The chemical problem at this site was how to cover a mostly helical surface on which aromatic and aliphatic side chains lie among arginines and acids. A partner has to bury the greasy parts without leaving nearby charges stranded. The target was a DUF934 domain-containing protein from an unclassified Thiomonas, possibly just one domain of it.

Target sequence: MKFIDSSRDPWVAHDPAAQQAGQAPAYALLALQDWLGLERSQRQQLSRGSRVGLVLPNDFEVEALEAELPALALLALQFPKWTDGRAYTQARLLRLRYRFAGELRATGQVLVDMLLPLARSGFDSAQLREDQDPLAARRALEFFPGHYQADARQPLQRPAGLAWAALAEAA

The starting design was an 82-residue minibinder that faced the site with a three-stranded sheet.

Starting sequence: MKVKEIEKMIIEFVSERFEDVNVYIESYSLKGGRVLFFVDVYNDNGELIFVYQLLLDIDEDNKDEIKEFFENLEKRYKKYRR

Predicted starting complex, target first:
Amino acid sequence: MKFIDSSRDPWVAHDPAAQQAGQAPAYALLALQDWLGLERSQRQQLSRGSRVGLVLPNDFEVEALEAELPALALLALQFPKWTDGRAYTQARLLRLRYRFAGELRATGQVLVDMLLPLARSGFDSAQLREDQDPLAARRALEFFPGHYQADARQPLQRPAGLAWAALAEAA
Amino acid sequence: MKVKEIEKMIIEFVSERFEDVNVYIESYSLKGGRVLFFVDVYNDNGELIFVYQLLLDIDEDNKDEIKEFFENLEKRYKKYRR
């Protein structure tokens, strides 16, 4: 898992109403509603000139985004509170059901203690809360490097007797 | 209530009320004595049908939170079966 350093992050907030497609950054990060407000041709034009990422509210049902996923390179999933687990559900659905291949980024109140369940949910990157120790973050993941089991990016074959199934719905 | 007791309650609830599904639970210790549960439900074809999370403070009485969780889980299951 990659930890985001804002001084080296290529993703730039982009408001399509304030700037036209010819001035979009190479890595354009849009609010969900701004993306959905574009006409299909405008979305296509933006995707030809830029890699497009979206910031998703954690109460957004990701099923509604299924048709858009091939055009998206990054989804930033939000933790307004570290105790609000809805973004884990979004990530697991995006990976396991909708097979999203782009970057999943954890943003907001992201603590070191969350890194293992974040990795198991299919997140590629995390923007840690400012008071979190990056060395502690690296150590936390070193004890559980890229598990070959049950994480959303590297699913295991389910055993028939004790296997189980999960489905998309944010709680 | 202990983590394994909560996991057992969830498995029993699903086993008693849901047909033709399999339940997978993972749990993670978080800050301040809280435990995050992932509850993934697959159908007999191995397709993911439900994904839930439940965050509990293990040192507190969680009866209302668990009751609400089970009510939501059953609502989604009934909608799936229709």
């Amino acid at each position: 898992m990659k930890f985001i350093d804002s001084s080296r992050d290529p993703w730039v907030a982009h408001d399509p109403a304030a700037q036209q497609a010819g001035q979009a950054p190479a890595y354009a990060l849009l609010a969900l509603q701004d993306w959905l407000g574009l006409e299909r041709s405008q979305r296509q034009q933006l995707s030809r000139g830029s890699r497009v990422g979206l910031v998703l509210p954690n109460d957004f049902e990701v099923e509604a985004l299924e048709a858009e996923l091939p055009a998206l390179a990054l989804l930033a999933l939000q933790f307004p509170k570290w105790t609000d687990g809805r973004a884990y559900t979004q990530a697991r659905l995006l990976r396991l059901r909708y097979r999203f291949a782009g970057e999943l980024r954890a943003t907001g109140q992201v603590l070191v203690d969350m890194l293992l369940p974040l990795a198991r949910s299919g997140f590629d990157s995390a923007q840690l809360r400012e008071d979190q120790d990056p060395l502690a973050a690296r150590r936390a993941l070193e004890f559980f490097p890229g598990h070959y089991q049950a994480d959303a990016r590297q699913p295991l074959q389910r055993p028939a007797g004790l296997a189980w199934a999960a489905l998309a719905e944010a709680a | 209530m202990k983590v394994k007791e909560i996991e057992k309650m969830i498995i029993e609830f699903v086993s008693e009320r849901f047909e033709d599904v399999n339940v997978y639970i993972e749990s993670y210790s978080l800050k301040g004595g809280r435990v995050l549960f992932f509850v993934d439900v697959y159908n007999d074809n191995g397709e993911l049908i439900f994904v839930y999370q439940l965050l509990l403070d293990i040192d507190e009485d969680n009866k209302d939170e668990i009751k609400e969780f089970f009510e939501n889980l059953e609502k989604r299951y009934k909608k799936y079966r229709r």

Every structure and every effect on binding described here was computed, and none was measured.

## Mutant 1: L30K + D40T

The binder's L30, on the first strand, lay against the target's W82 and D113, while D40, on the second, formed a salt bridge with the target's R92. What L30K + D40T produced was far weaker predicted binding, and the starting design was kept.

The mutant could not be placed reliably on the target. Putting a charge into a nonpolar contact and removing an ion pair could each have been costly, but the two were not tested apart.

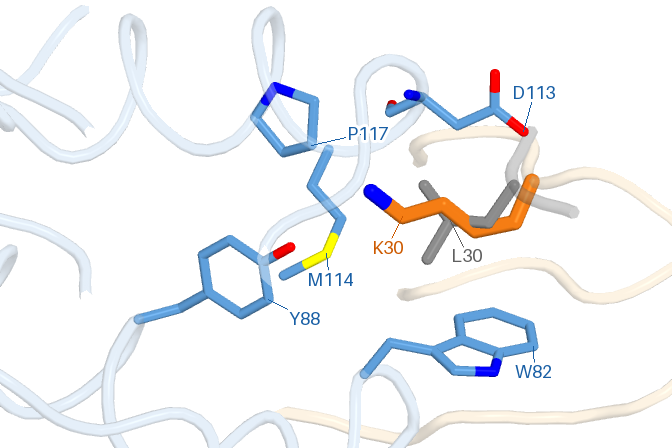
L30K, laid onto the earlier design's pose near the target's W82, D113 and M114, with the old side chain gray, the new one orange and target residues blue. Only one of the repeated predictions is pictured each time, with dashes for its possible hydrogen bonds; only those that persist from model to model count as bonds in the text.

## Mutant 2: Y28F

Y28, on the binder's first strand, rested on the target's L116, P117 and R120. Once Y28F was introduced, the modelled interaction strengthened, and this became the best design so far.

The pose shifted, but phenylalanine kept the same neighbours. The ring was probably what this patch used, while the hydroxyl may have cost something to desolvate without finding a partner.

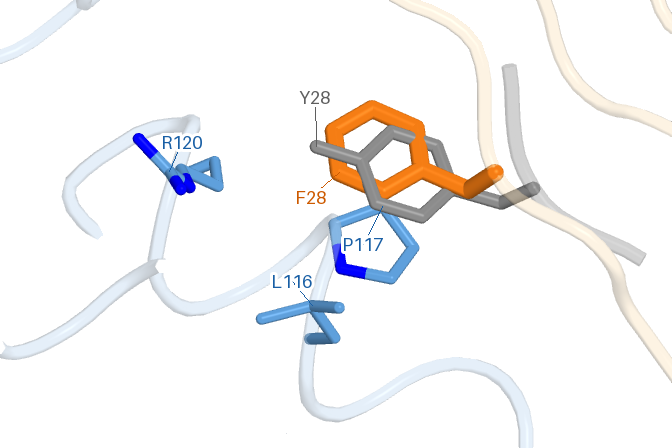
Y28F beside the target's L116, P117 and R120.

## Mutant 3: Y42W

The binder's second-strand Y42 had touched the target's R158 at the start, but now had no consistent partner. For Y42W, expected binding was on par with the best design so far, and the change was dropped.

In a shifted pose, the indole reached the target's R158 and P159. Those loop contacts may have been too peripheral to matter.

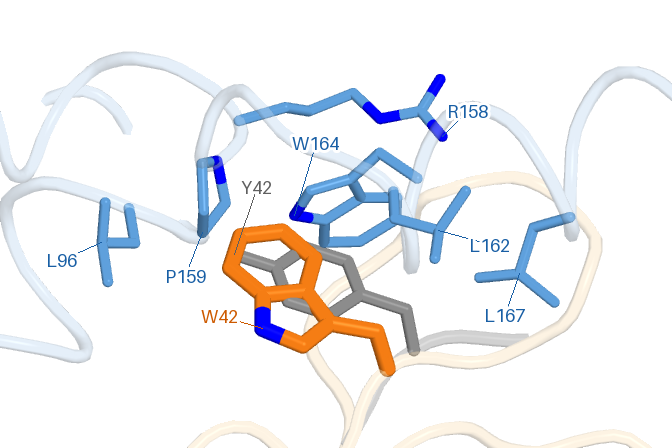
Y42W near the target's R158, P159 and L162.

## Mutant 4: F38Y

F38 sat on the binder's middle strand, against the target's Y88, R92 and P117. F38Y produced far weaker predicted binding and was discarded.

No dependable pose emerged. Since the only addition was a hydroxyl, I would infer that this spot was too tight or too buried for an extra polar group.

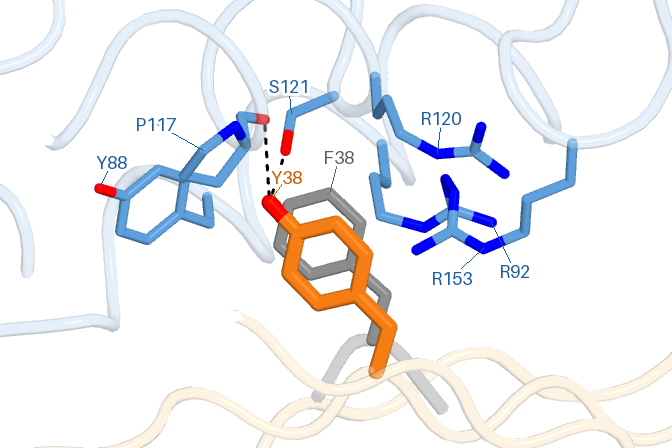
F38Y among the target's Y88, R92, P117 and S121.

## Mutant 5: K31P + L48V

The binder's K31, late in the first strand, touched the target's D113 and made a backbone hydrogen bond to it. L48, in a binder loop, touched the target's L96 and bonded through the backbone to R97. With K31P + L48V, the computed interaction strengthened, and both changes were carried forward.

P31 lay against the target's W82 and D113, and V48 against L96 and R158. Proline may have stiffened the strand's end while offering the tryptophan a nonpolar ring, though either change could have supplied the gain.

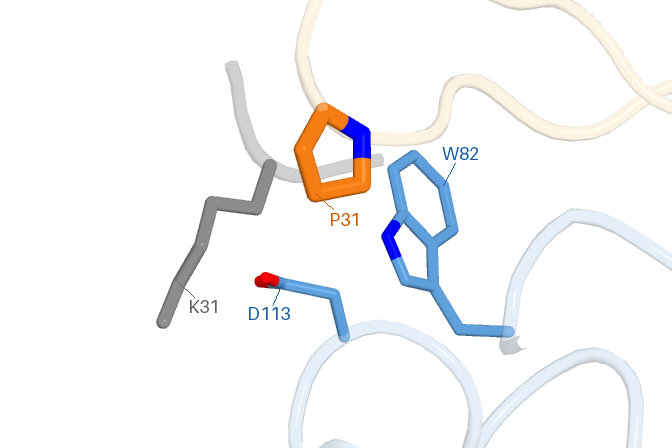
K31P next to the target's W82 and D113.

## Mutant 6: V51A

V51, on the binder's third strand, nestled among the target's T89, R92 and L93. For V51A, expected binding was weaker than for the best design so far, so valine stayed.

Alanine still touched the target's R92 and L93 and made a backbone hydrogen bond to T89. However, the pose moved, separating binder R34 from target T83 and breaking the salt bridge from binder K79 to target E61. The cost may have come from this resettling as much as from the missing methyl groups.

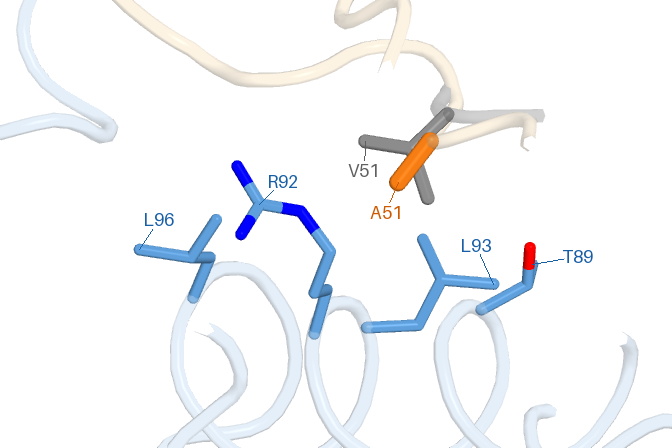
V51A facing the target's T89, R92 and L93.

## Mutant 7: L30M

The binder's first-strand L30 now touched only the target's W82. L30M produced tighter predicted binding and became the best design so far.

Methionine kept the target's W82 and also reached M114 and P117, suggesting that a long, flexible, uncharged chain suited this hydrophobic patch. As the pose adjusted, binder E26 and R76 formed salt bridges with target R92 and E61, respectively. The binder's R34 left target T83, and its K79 left target E61.

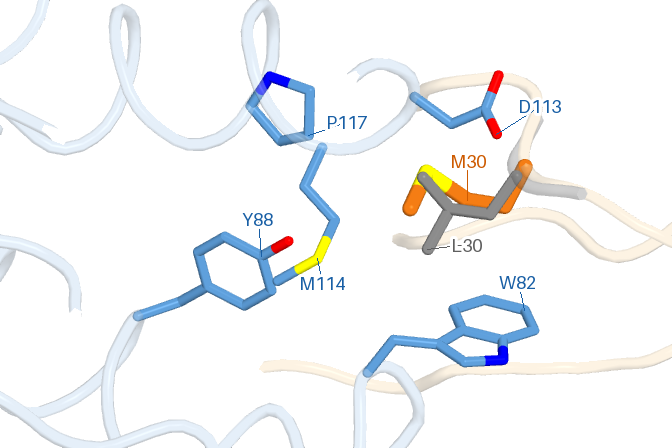
L30M with the target's W82, M114 and P117.

## Mutant 8: V51A

V51A came up again, now alongside M30, with the binder's valine still touching the target's T89, R92 and L93. This time the modelled interaction persisted essentially unaltered, and the change was not adopted.

Alanine retained the target's R92 and L93. In the shifted pose, target R92 gained a backbone hydrogen bond with binder Y52 and lost its salt bridge with binder E26. The price of trimming this valine apparently depended on how the rest of the sheet was seated.

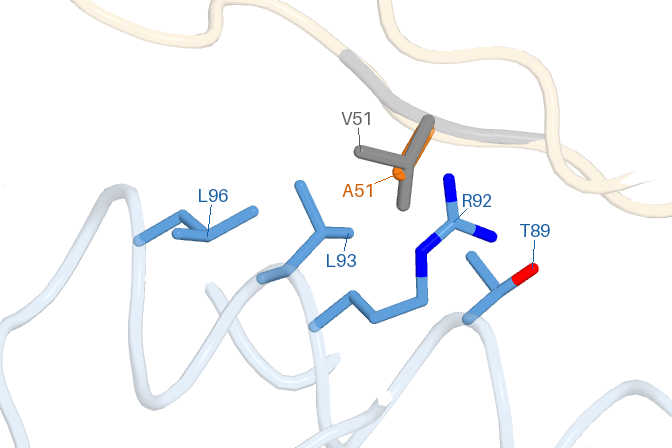
V51A in the M30 background, near the target's T89, R92 and L93.

## Mutant 9: L36I + F38M

On the binder's middle strand, L36 touched the target's Y88 and P117, and F38 touched both of these and R92. Expected binding for L36I + F38M was weaker than for the best design so far, and neither change was kept.

M38 held phenylalanine's partners, but I36 touched only the target's Y88. The pose moved, and binder M30 came away from target M114 and P117. Poorer coverage around that proline was a plausible cause, although the blame could not be divided between the changes.

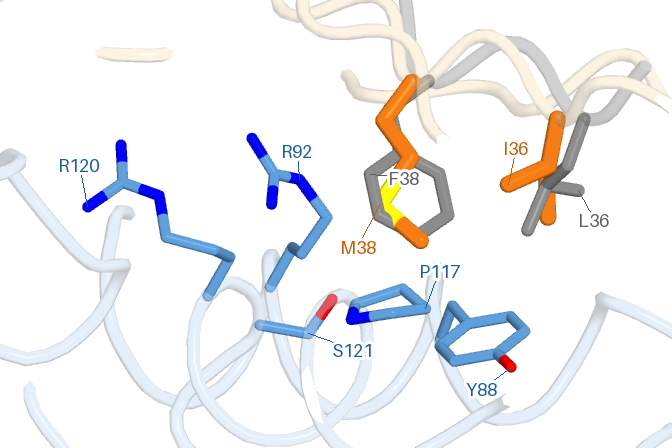
L36I + F38M by the target's Y88, R92 and P117.

## Mutant 10: F38T + L55A

The binder's F38 covered the target's Y88, R92 and P117, while L55, on the third strand, leaned on the target's T83. F38T + L55A produced far weaker predicted binding and was set aside.

The model gave no trustworthy placement. Both changes removed hydrophobic bulk, and threonine brought a hydroxyl to position 38, as tyrosine had. I would suspect that position, but L55A was never tested alone.

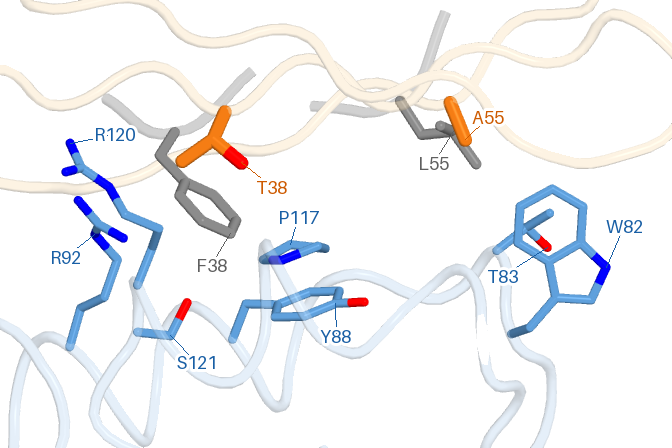
F38T + L55A with the target's T83, Y88, R92 and P117.

## Mutant 11: I49V + Q53H

On the binder's third strand, I49 only grazed the target's R97, and Q53 rested on the target's G85. Once I49V + Q53H was introduced, the computed interaction strengthened, giving a new best design so far.

H53 lay against the target's G85 and R86, and hydrogen-bonded to the G85 backbone and to T89. Binder V49 took over from V48 a backbone hydrogen bond with target R97. With the shift in pose, binder Y24 met target P159, binder Y52 met target T89, and binder K79 replaced R76 at target E61. The imidazole, able both to pack and to hydrogen-bond, offered a likely explanation, though I49V may have contributed.

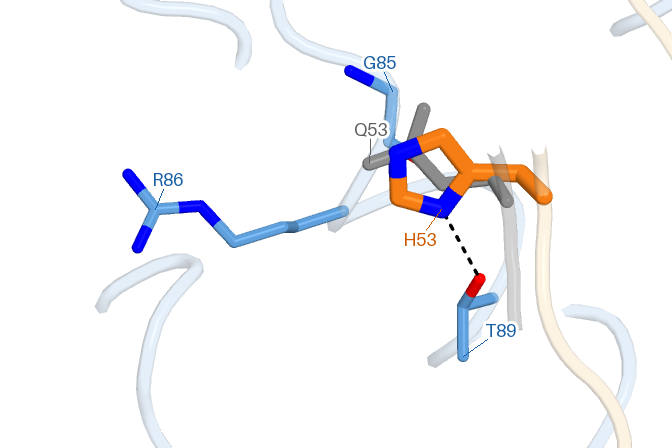
Q53H against the target's G85, R86 and T89.

## Mutant 12: F38L + K67E

The binder's F38 still touched the target's Y88, R92 and P117, whereas K67, on its second helix, had no regular partner. For F38L + K67E, expected binding matched the best design so far, which was retained.

Leucine kept the target's Y88 and R92 but lost P117, and E67 found no steady contact. The pose shifted, exchanging several contacts elsewhere, and binder M30 also left target P117. Position 38 seemed able to do without a ring, at least in this pairing, given a sizeable nonpolar substitute.

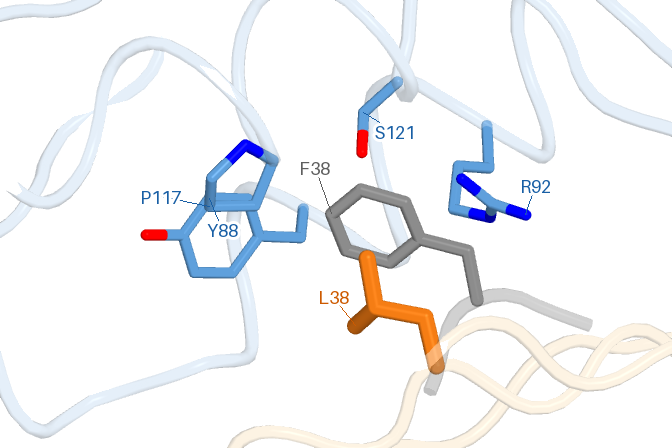
F38L near the target's Y88, R92 and P117.

## Mutant 13: L55M + D64G

The binder's third-strand L55 touched the target's T83, and D64, on its second helix, made no lasting contact. L55M + D64G left predicted binding about the same and was not carried forward.

M55 likewise touched the target's T83, and G64 had no stable partner. This edge of the site appeared to accept either hydrophobic chain.

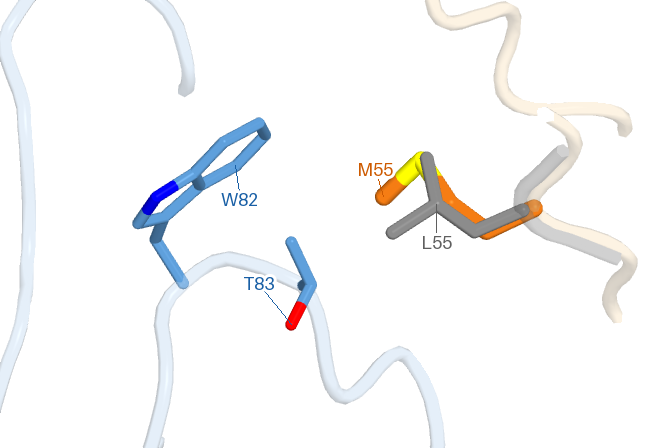
L55M beside the target's W82 and T83.

## Mutant 14: R34Y

R34, on the binder's middle strand, lay against the target's W82. With R34Y, the modelled interaction persisted largely unaltered, so arginine stayed.

Tyrosine touched the target's W82 and T83, but the pose moved and binder Y24 lost target P159. Arginine and tyrosine can both lie along an indole, which may explain the even trade.

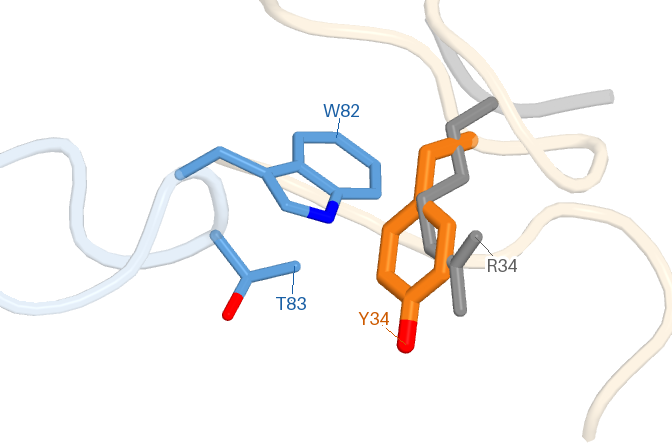
R34Y by the target's W82 and T83.

## Mutant 15: S29A + G32E

Neither S29, on the binder's first strand, nor G32, in the following loop, consistently touched the target. For S29A + G32E, expected binding was level with the best design so far, and the pair was dropped.

The pose shifted and E32 reached the target's W82, while A29 remained without a partner. An acid probably had little to offer that aromatic surface.

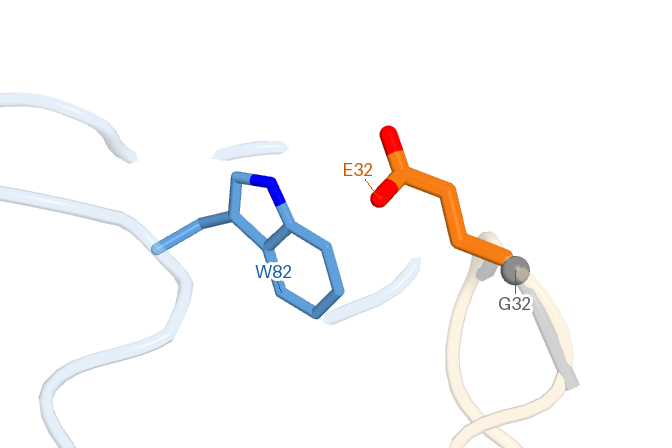
G32E near the target's W82.

## The final design

The best design overall was mutant 11, carrying Y28F + L30M + K31P + L48V + I49V + Q53H. Its interface was modelled with confidence, and its predicted binding was far stronger than the starting design's.

Final sequence: MKVKEIEKMIIEFVSERFEDVNVYIESFSMPGGRVLFFVDVYNDNGEVVFVYHLLLDIDEDNKDEIKEFFENLEKRYKKYRR

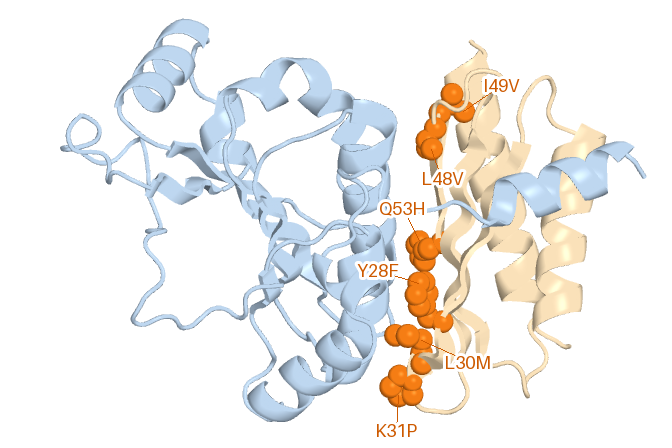
The final complex, with the target pale blue, the binder pale orange and side chains that differ from the start as orange spheres.

## What the target wanted

The predictions favored a continuous nonpolar face over the target's W82, Y88, M114, L116 and P117. On the binder, that meant phenylalanine at 28, methionine at 30, leucine at 36 and a substantial hydrophobe at 38, where phenylalanine served and leucine was tolerated. Valine at 51 was the safer choice against the target's T89, R92 and L93. Binder P31 with V48, and H53 with V49, were favored as pairs, the histidine supplying hydrogen bonds at the target's G85 and T89.

Around this core, the final model paired binder E26 and D40 with target R92, E26 also with target R120, and binder R76 and K79 with target E63 and E61. These salt bridges were never tested singly, and several came and went with the pose.

The predictions argued most clearly against a hydroxyl at binder position 38. They also disfavored L30K + D40T, L36I + F38M and F38T + L55A as combinations. Extra contacts at the rim, from binder positions 32, 34 or 42, brought no computed benefit.